The target is an ABC transporter domain-containing protein.

Target sequence: METIALNDLTIGYHHNCIAAHLQASLSAGTLTCLLGSNGMGKSTLLNTMSGALPPLGGTVDIAGKSIAAYSAKALAKQMSIVLTRPITVQQLCVNELVALGRYPYTDHWGRLTSHDETIVMESLSLVGMQAFSQRKVGTLSDGERQKVMIAKALAQQTPIILLDEPTAFLDFPSKIDMLKLLKHLAHRLQKTILLSTHDLAFALKMADNLWLMQAGKLHEGTPKQLADTGLLANYIHQKDVTFNPQTMEISYQSKVDI

Starting nanobody (VHH), numbered sequentially along the chain: EVQLVESGGGLVQTGDSLRLSCAASGSIFNDAGLAWFRQAPGKQRELVARVYVLGLEEYADFAKVRFTISRDTAKQTVYLQMSSLRPEDTAVYYCAVLRGTREYWGQGTQVTVSS

Predicted complex (target, then binder):
């Protein structure tokens, strides 16, 4: 079932169009990886889809309704967002930062229930940060802070999760664990998850679908579908790197190896 | 004060099935994280299965195919259905509940699987 759609969407800044007339959709229960070279507009697209940046044209629709028509609180029940930028709330404890994800569900006074506290603690447990619940955010490493920000998004309990480079600060084992968690959440809870990444090998292996931004256009399909059309090979074309569309593997070749 | 009481343990043979139960006073299982842990002699307590308020179920690798966690909200009871039991499943099994920031634990029930 379609949960969020781009309808003739044009993204950019004022008069600087980055991509025009985008048509795409995401389905419940899917993990989709957004690929594209630096500067091709991945963050601009995610910010536009989140409602943080107005489109230059077209719409972003949730269940057939433009996100521009949602109140901030109503949109926060539909969509959670993880950005890579630094957080300025260093005086908060980790559990307090994650609890901000419960804002859409609190009364006028902002009070948390026992139910909210359970969700906060479970969200931290899912990202492996439960033991850090009383730690000050300012004492966290970049990777630890990223896990806490993902826990905050999980605590928001939304059908749609958008993540901008969520594994950029994670070491290799943590990156695998995070991608497995996100795929598990998509499949078991029928969430729509879109994440941008530079990690092509993991995207090809883990994603249910790909969104590929190339030359001002957005291509969508399974990894195999995009491999069969040659679009992945065109995107992957780099010195010392080859792509085998039959095995979906990326191979590296050293210049010295002959 | 919340009390959790496990039952249903005992001595069984390899290949048998066993259903553990955990009962609580009051409505503690509503909107709570639920889990089963086990501890074999001389080993650390390890997760067997968990149900999150967030809606996920999690199983340890050894339990994924053979064990099922479930609950009956009306009876305020959580269950662990164990099948194809092996001698290495011999342990004390503990029911655990996360509500708010508090963890509650039962006293445990012994499961012994003979070869």
């Amino acid at each position: 079932m379609e949960t969020i759609a781009l309808n003739d969407l044009t993204i950019g800044y004022h008069h600087n169009c980055i991509a025009a007339h985008l048509q795409a959709s995401l389905s419940a229960g899917t993990l989709t990886c957004l690929l594209g070279s630096n500067g091709m507009g991945k963050s601009t697209l995610l910010n536009t889809m989140s409602g943080a940046l107005p489109p230059l044209g077209g719409t972003v629709d949730i269940a057939g309704k433009s996100i521009a028509a949602y109140s901030a609180k109503a949109l926060a029940k539909q969509m959670s967002i993880v950005l890579t930028r630094p957080i300025t709330v260093q005086q908060l404890c980790v559990n307090e930062l994650v609890a901000l994800g419960r804002y859409p569900y609190t009364d006028h006074w902002g009070r948390l229930t026992s139910h909210d506290e359970t969700i906060v603690m479970e969200s931290l447990s899912l990202v492996g940060m439960q033991a850090f619940s009383q730690r000050k955010v300012g004492t966290l490493s970049d990777g630890e802070r990223q896990k806490v920000m993902i826990a905050k998004a999980l605590a928001q309990q939304t059908p749609i999760i958008l993540l901008d480079e969520p594994t950029a600060f994670l070491d290799f084992p943590s990156k695998i664990d995070m991608l497995k968690l996100l795929k598990h959440l998509a499949h078991r809870l029928q969430k729509t998850i879109l994440l941008s990444t530079h990690d092509l090998a993991f995207a090809l292996k883990m994603a249910d679908n790909l969104w590929l931004m190339q030359a001002g256009k957005l291509h969508e399909g399974t990894p195999k579908q995009l491999a069969d059309t040659g679009l992945l090979a065109n995107y992957i074309h780099q010195k010392d790197v080859t792509f085998n569309p039959q095995t979906m593997e990326i191979s590296y070749q050293s210049k010295v190896d002959i | 004060e919340v009390q959790l009481v496990e039952s249903g343990g005992g001595l069984v043979q390899t290949g048998d099935s066993l259903r553990l139960s955990c009962a609580a006073s009051g409505s503690i299982f509503n909107d709570a994280g639920l889990a089963w842990f086990r501890q074999a002699p001389g080993k650390q307590r390890e997760l067997v299965a968990r149900v999150y308020v967030l809606g996920l179920e999690e199983y340890a690798d050894f339990a994924k195919v053979r064990f099922t966690i479930s609950r009956d909200t009306a009876k305020q009871t959580v269950y662990l259905q164990m099948s194809s039991l092996r001698p290495e499943d011999t342990a004390v099994y503990y029911c655990a509940v996360l509500r708010g920031t508090r963890e509650y634990w039962g006293q445990g029930t012994q499961v012994t699987v003979s070869s």

Every structure and outcome here comes from computation, and no affinity has been measured.

## Candidate 1: L54W

L54W is predicted to impair binding severely. In the parent sequence, this CDR2 leucine rests against the target's I119, E122 and Q157, and its backbone hydrogen-bonds to E122. The variant cannot be placed reliably, which suggests that tryptophan is too bulky for the space.

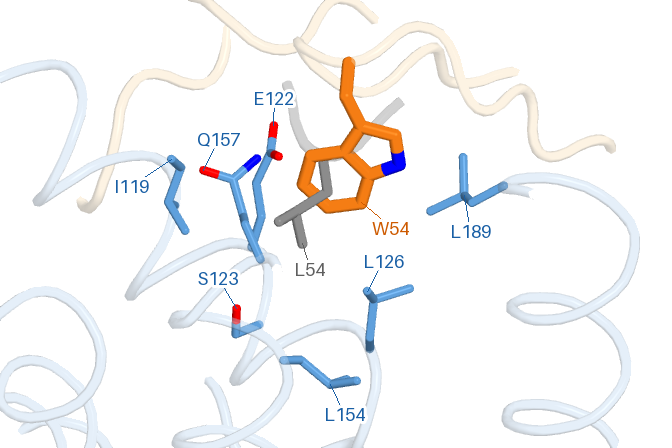
L54W overlaid on the parent's pose near target I119, E122 and Q157, with the old side chain gray, the new one orange and target residues blue. Dashes in these pictures mark polar contacts in a single prediction; the text counts only contacts that most of the models share.

## Candidate 2: V53K

V53K also brings a large predicted loss of binding. The neighboring CDR2 valine contacts target T118, I119 and E122, with another backbone hydrogen bond to E122. Lysine leaves the binding mode uncertain. Despite the nearby glutamate, the cost of partly burying a charge may outweigh any attraction.

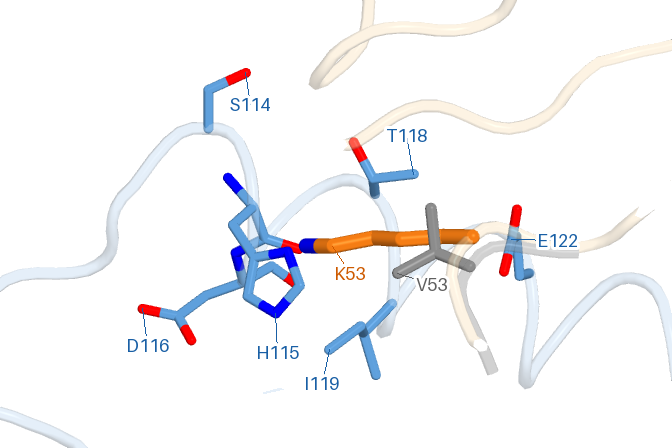
V53K superimposed on the parent's pose beside target T118, I119 and E122.

## Candidate 3: G33K

With G33K, binding is expected to weaken. This CDR1 glycine only grazes target T118 and E122, and the lysine variant has no dependable placement. A glycine with few contacts may still matter by leaving room for the target's helix.

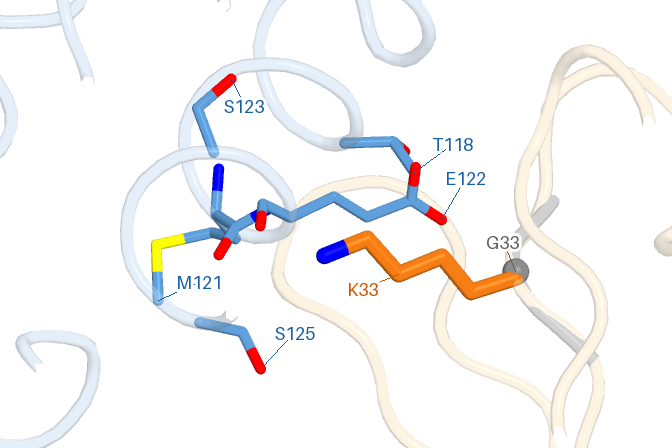
G33K laid over the parent's pose near target T118 and E122.

## Candidate 4: L56W

L56W leaves predicted binding about the same. Both side chains at this CDR2 position lie against target L126, H184, L185 and L189, a mostly hydrophobic patch that seems to accept either size. The hydrogen bond to target S125 passes from binder R50 to Y52, and the binder's E57 backbone gains one to target R188. With no net benefit, leucine stays.

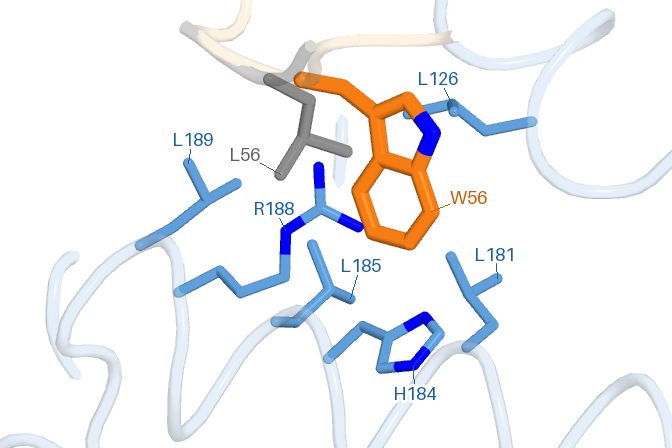
L56W among target L126, H184, L185 and L189.

## Candidate 5: R99K

Predicted binding is essentially unchanged by R99K. In CDR3, arginine and lysine alike just brush target S114 and T118. Exchanging one long, positive side chain for another does little here, and the change is not kept.

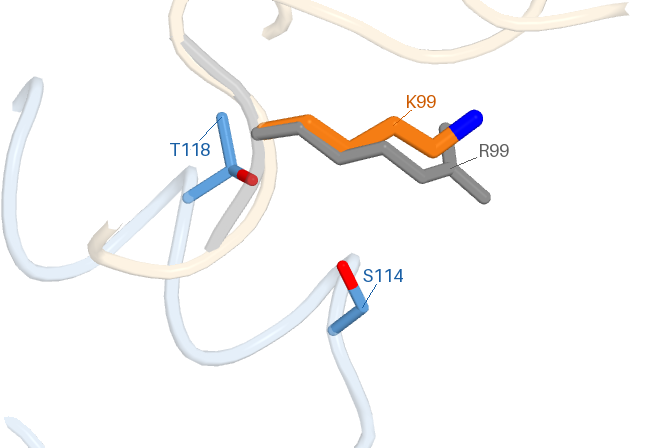
R99K next to target S114 and T118.

## Candidate 6: R99Y

R99Y is predicted to improve binding. Where arginine made only glancing contact, tyrosine settles against target S114 and H115, plausibly because a flat ring fits that surface better. The binder's D31 backbone gains a hydrogen bond to H115, and its G100 forms a backbone-to-backbone bond with S114.

Binder R50 loses its bond to target S125, and V53 loses contact with target T118, but the balance is favorable. Y99 enters the parent sequence.

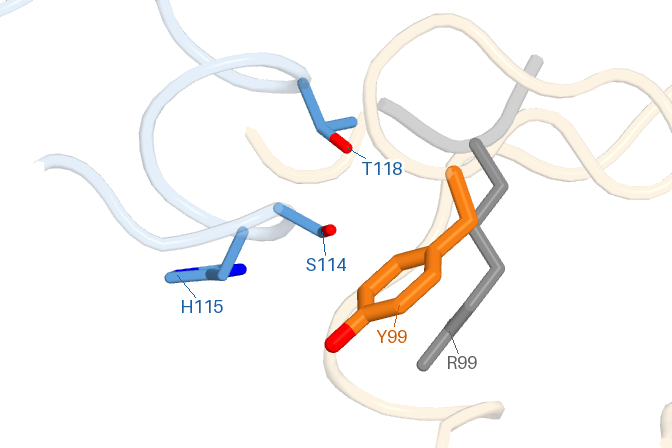
R99Y with target S114, H115 and T118.

## Candidate 7: Y99W

Going on to Y99W impairs predicted binding. Tryptophan keeps the contact with target S114 but not H115, and both newly gained backbone hydrogen bonds disappear. Binder R50 recovers its bond to target S125, while L98 and T101 gain contacts with target T118 and E117, respectively, without making up the difference. The larger ring probably seats the loop less well, so tyrosine remains.

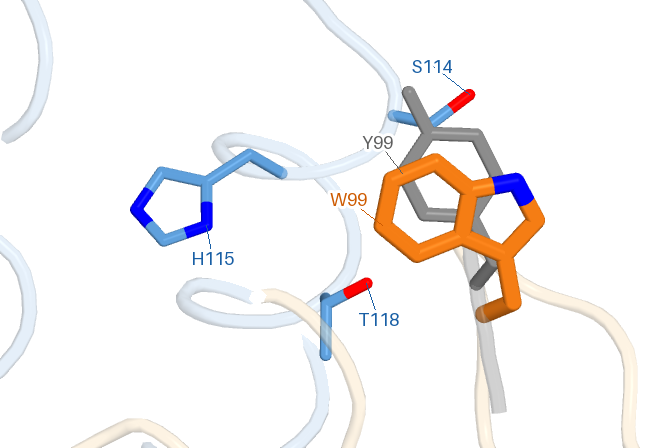
Y99W beside target S114, H115 and T118.

## Candidate 8: Y52Q

For Y52Q, the prediction is much weaker binding. The CDR2 tyrosine lies across target E122 and L126, whereas glutamine yields no trustworthy model of the complex. A flexible amide is probably a poor substitute for a broad ring covering the leucine and the glutamate's carbon chain.

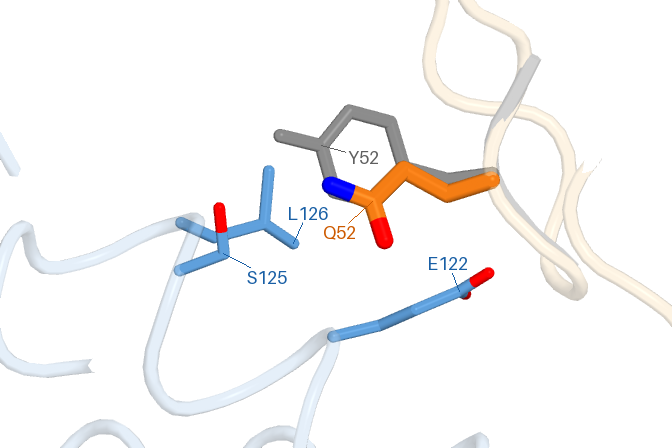
Y52Q overlaid on the parent's pose near target E122, S125 and L126.

## Candidate 9: G55A

G55A is predicted to impair binding. The glycine has only marginal contact with target L189, yet adding a methyl group makes the placement unreliable. Contacts do not explain this; CDR2 may need a backbone turn that glycine adopts more easily.

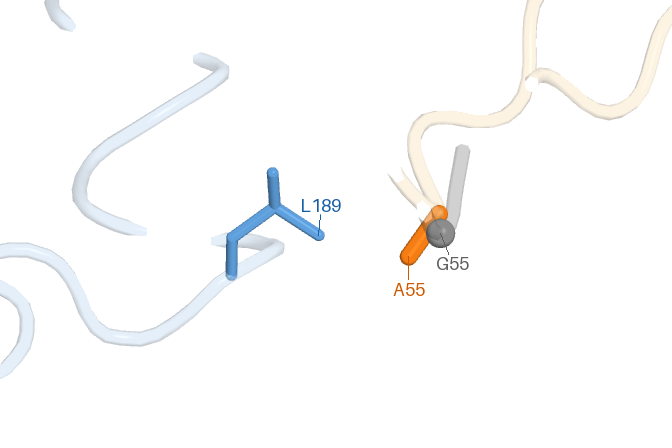
G55A near target L189.

## Candidate 10: V53E

Binding is expected to fall sharply with V53E. Valine now contacts target I119 and E122 and retains its backbone bond to E122. Glutamate gives no convincing arrangement, possibly because it puts a charge against an isoleucine and next to another acid.

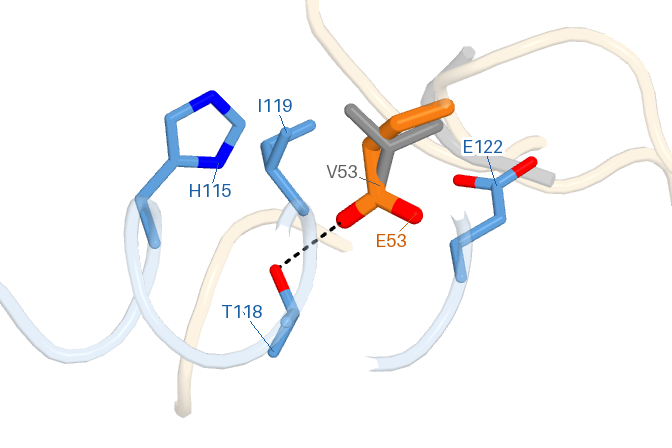
V53E with target H115, T118, I119 and E122.

## Candidate 11: V53K

V53K, this time with Y99 present, is again predicted to impair binding greatly. No reliable interface replaces valine's contacts with target I119 and E122. Since both charges fare badly, the likely problem is the loss of a nonpolar side chain.

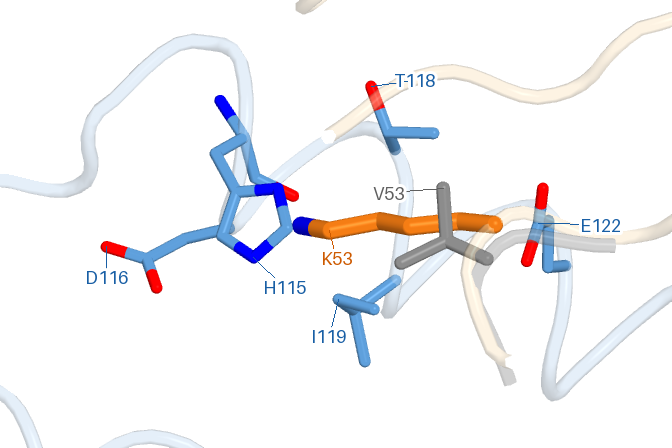
V53K laid over the Y99 parent's pose near target I119 and E122.

## Candidate 12: V53L

V53L improves predicted binding. Leucine keeps the target I119 contact and the backbone bond to E122, and trades valine's packing against E122 for contacts with H115 and T118. Its extra reach, with no added charge, appears to suit this helix face.

CDR1 adjusts too. The binder's N30 backbone and D31 side chain now hydrogen-bond to target H115, while the D31 backbone bond moves from H115 to T118. Binder L54 loses a contact with target S123, and Y99 loses its contact with H115. L53 is carried forward alongside Y99.

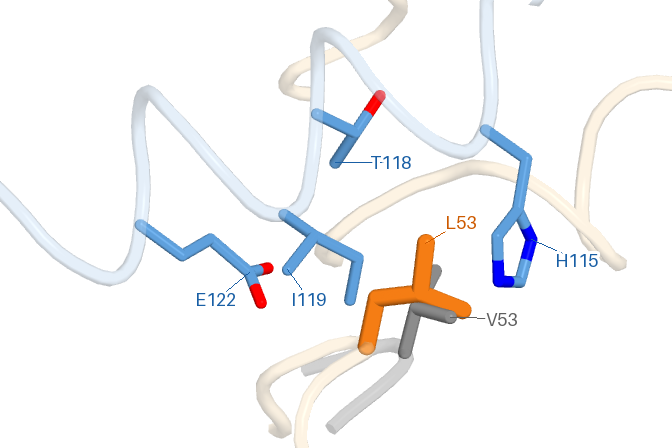
V53L against target H115, T118, I119 and E122.

## Candidate 13: L98S

A large drop in binding is predicted for L98S. This CDR3 leucine leans on target T118, and with serine the complex is no longer modelled with confidence. The small polar side chain likely removes hydrophobic bulk that supports the contact or the loop itself.

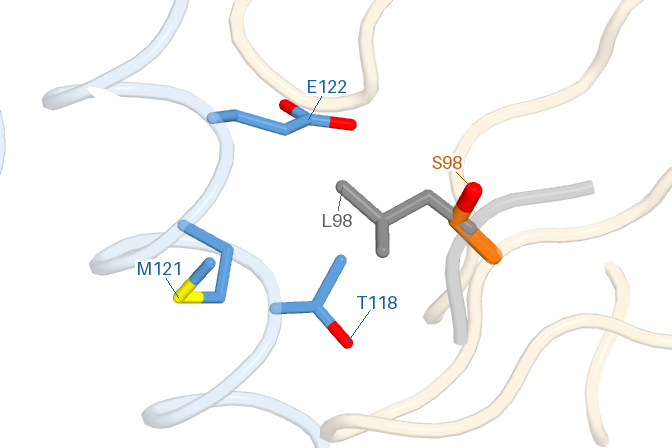
L98S near target T118, M121 and E122.

## Candidate 14: A32G

A32G weakens predicted binding. The CDR1 alanine skims target T118 and E122, while glycine skims only T118, and the binder's N30 backbone loses its bond to target H115. The methyl group may help hold CDR1 in shape, so alanine stays.

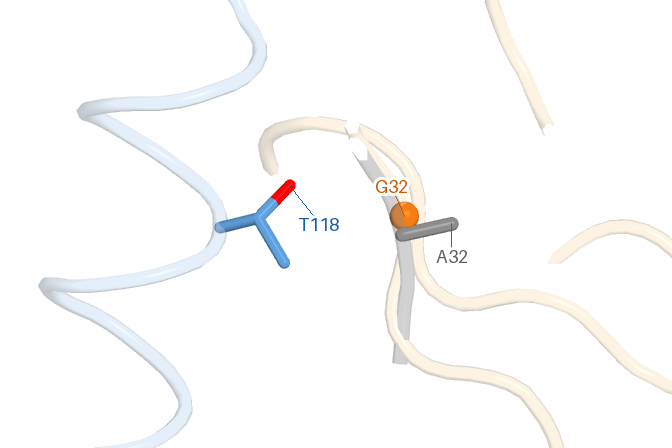
A32G beside target T118.

## Candidate 15: G33F

G33F is expected to impair binding substantially. Glycine's light touch on target T118 and E122 gives way to an uncertain placement. Both a charged chain and an aromatic ring have now done poorly here, which points to a lack of room.

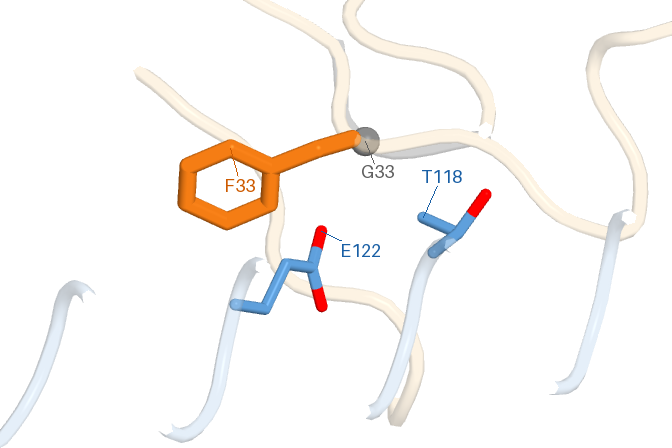
G33F superimposed on the parent's pose near target T118 and E122.

## Candidate 16: L98F

L98F is predicted to improve binding greatly. Phenylalanine actually makes less contact with target T118 than leucine does, so the contacts do not account for the gain. One possibility, consistent with the serine result, is that hydrophobic bulk steadies CDR3. F98 joins the parent sequence.

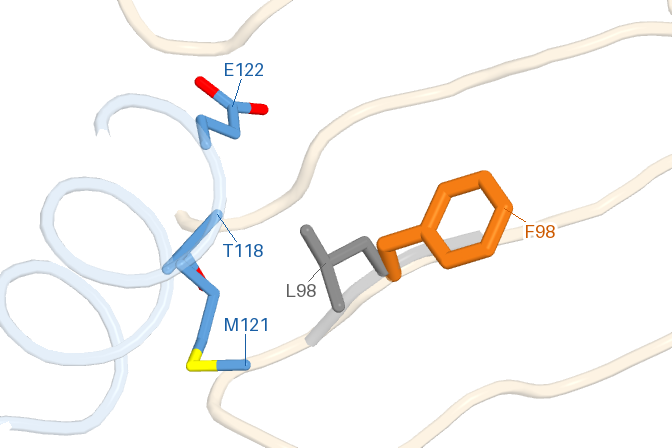
L98F near target T118, M121 and E122.

## Candidate 17: G100R

With G100R, predicted binding declines. Arginine preserves this CDR3 glycine's backbone bond to target T118, adds contacts with S114 and E117, and forms a salt bridge with E117. Binder D31 also gains contact with target S114, but binder L56 loses target L126. An exposed salt bridge may be worth too little to offset a shift away from the hydrophobic patch, and glycine is retained.

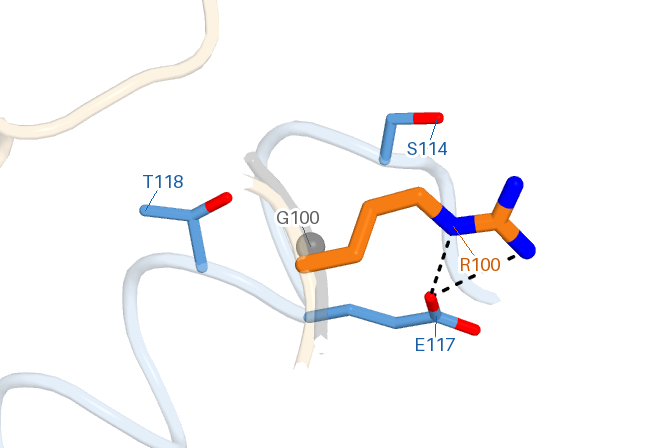
G100R with target S114, E117 and T118.

## What the predictions favor

The best design overall is V53L+L98F+R99Y, with a confidently modelled interface and much better predicted binding than the starting nanobody.

Final sequence: EVQLVESGGGLVQTGDSLRLSCAASGSIFNDAGLAWFRQAPGKQRELVARVYLLGLEEYADFAKVRFTISRDTAKQTVYLQMSSLRPEDTAVYYCAVFYGTREYWGQGTQVTVSS

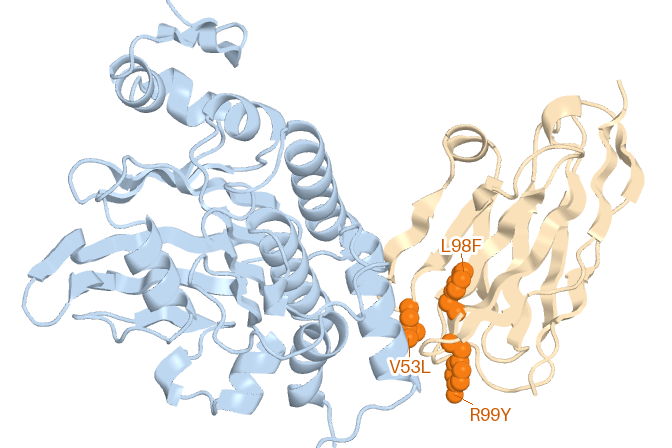
The whole final complex, with the target pale blue, the binder pale orange and the side chains that differ from the start as orange spheres.

The predictions favor nonpolar and aromatic side chains along the target's helix from S114 to L126. CDR2 carries much of the interface: binder Y52 covers target E122 and L126, L53 meets H115, T118 and I119, and L54 meets I119, E122 and Q157. Binder position 56 takes leucine or tryptophan against the target patch around L126, H184, L185 and L189. In CDR3, phenylalanine is preferred at 98 and tyrosine at 99, while binder T101 contacts target M121.

The polar anchors are mostly backbone hydrogen bonds, from binder 53 and 54 to target E122 and from binder 31 and 100 to target T118. The binder's D31 side chain adds one to target H115.

The models favor keeping the binder's small A32, G33, G55 and G100. They argue against either charge at 53, glutamine at 52, serine at 98 and tryptophan at 54 or 99. Although the target offers E117 and E122, none of the positive charges introduced near them improves predicted binding.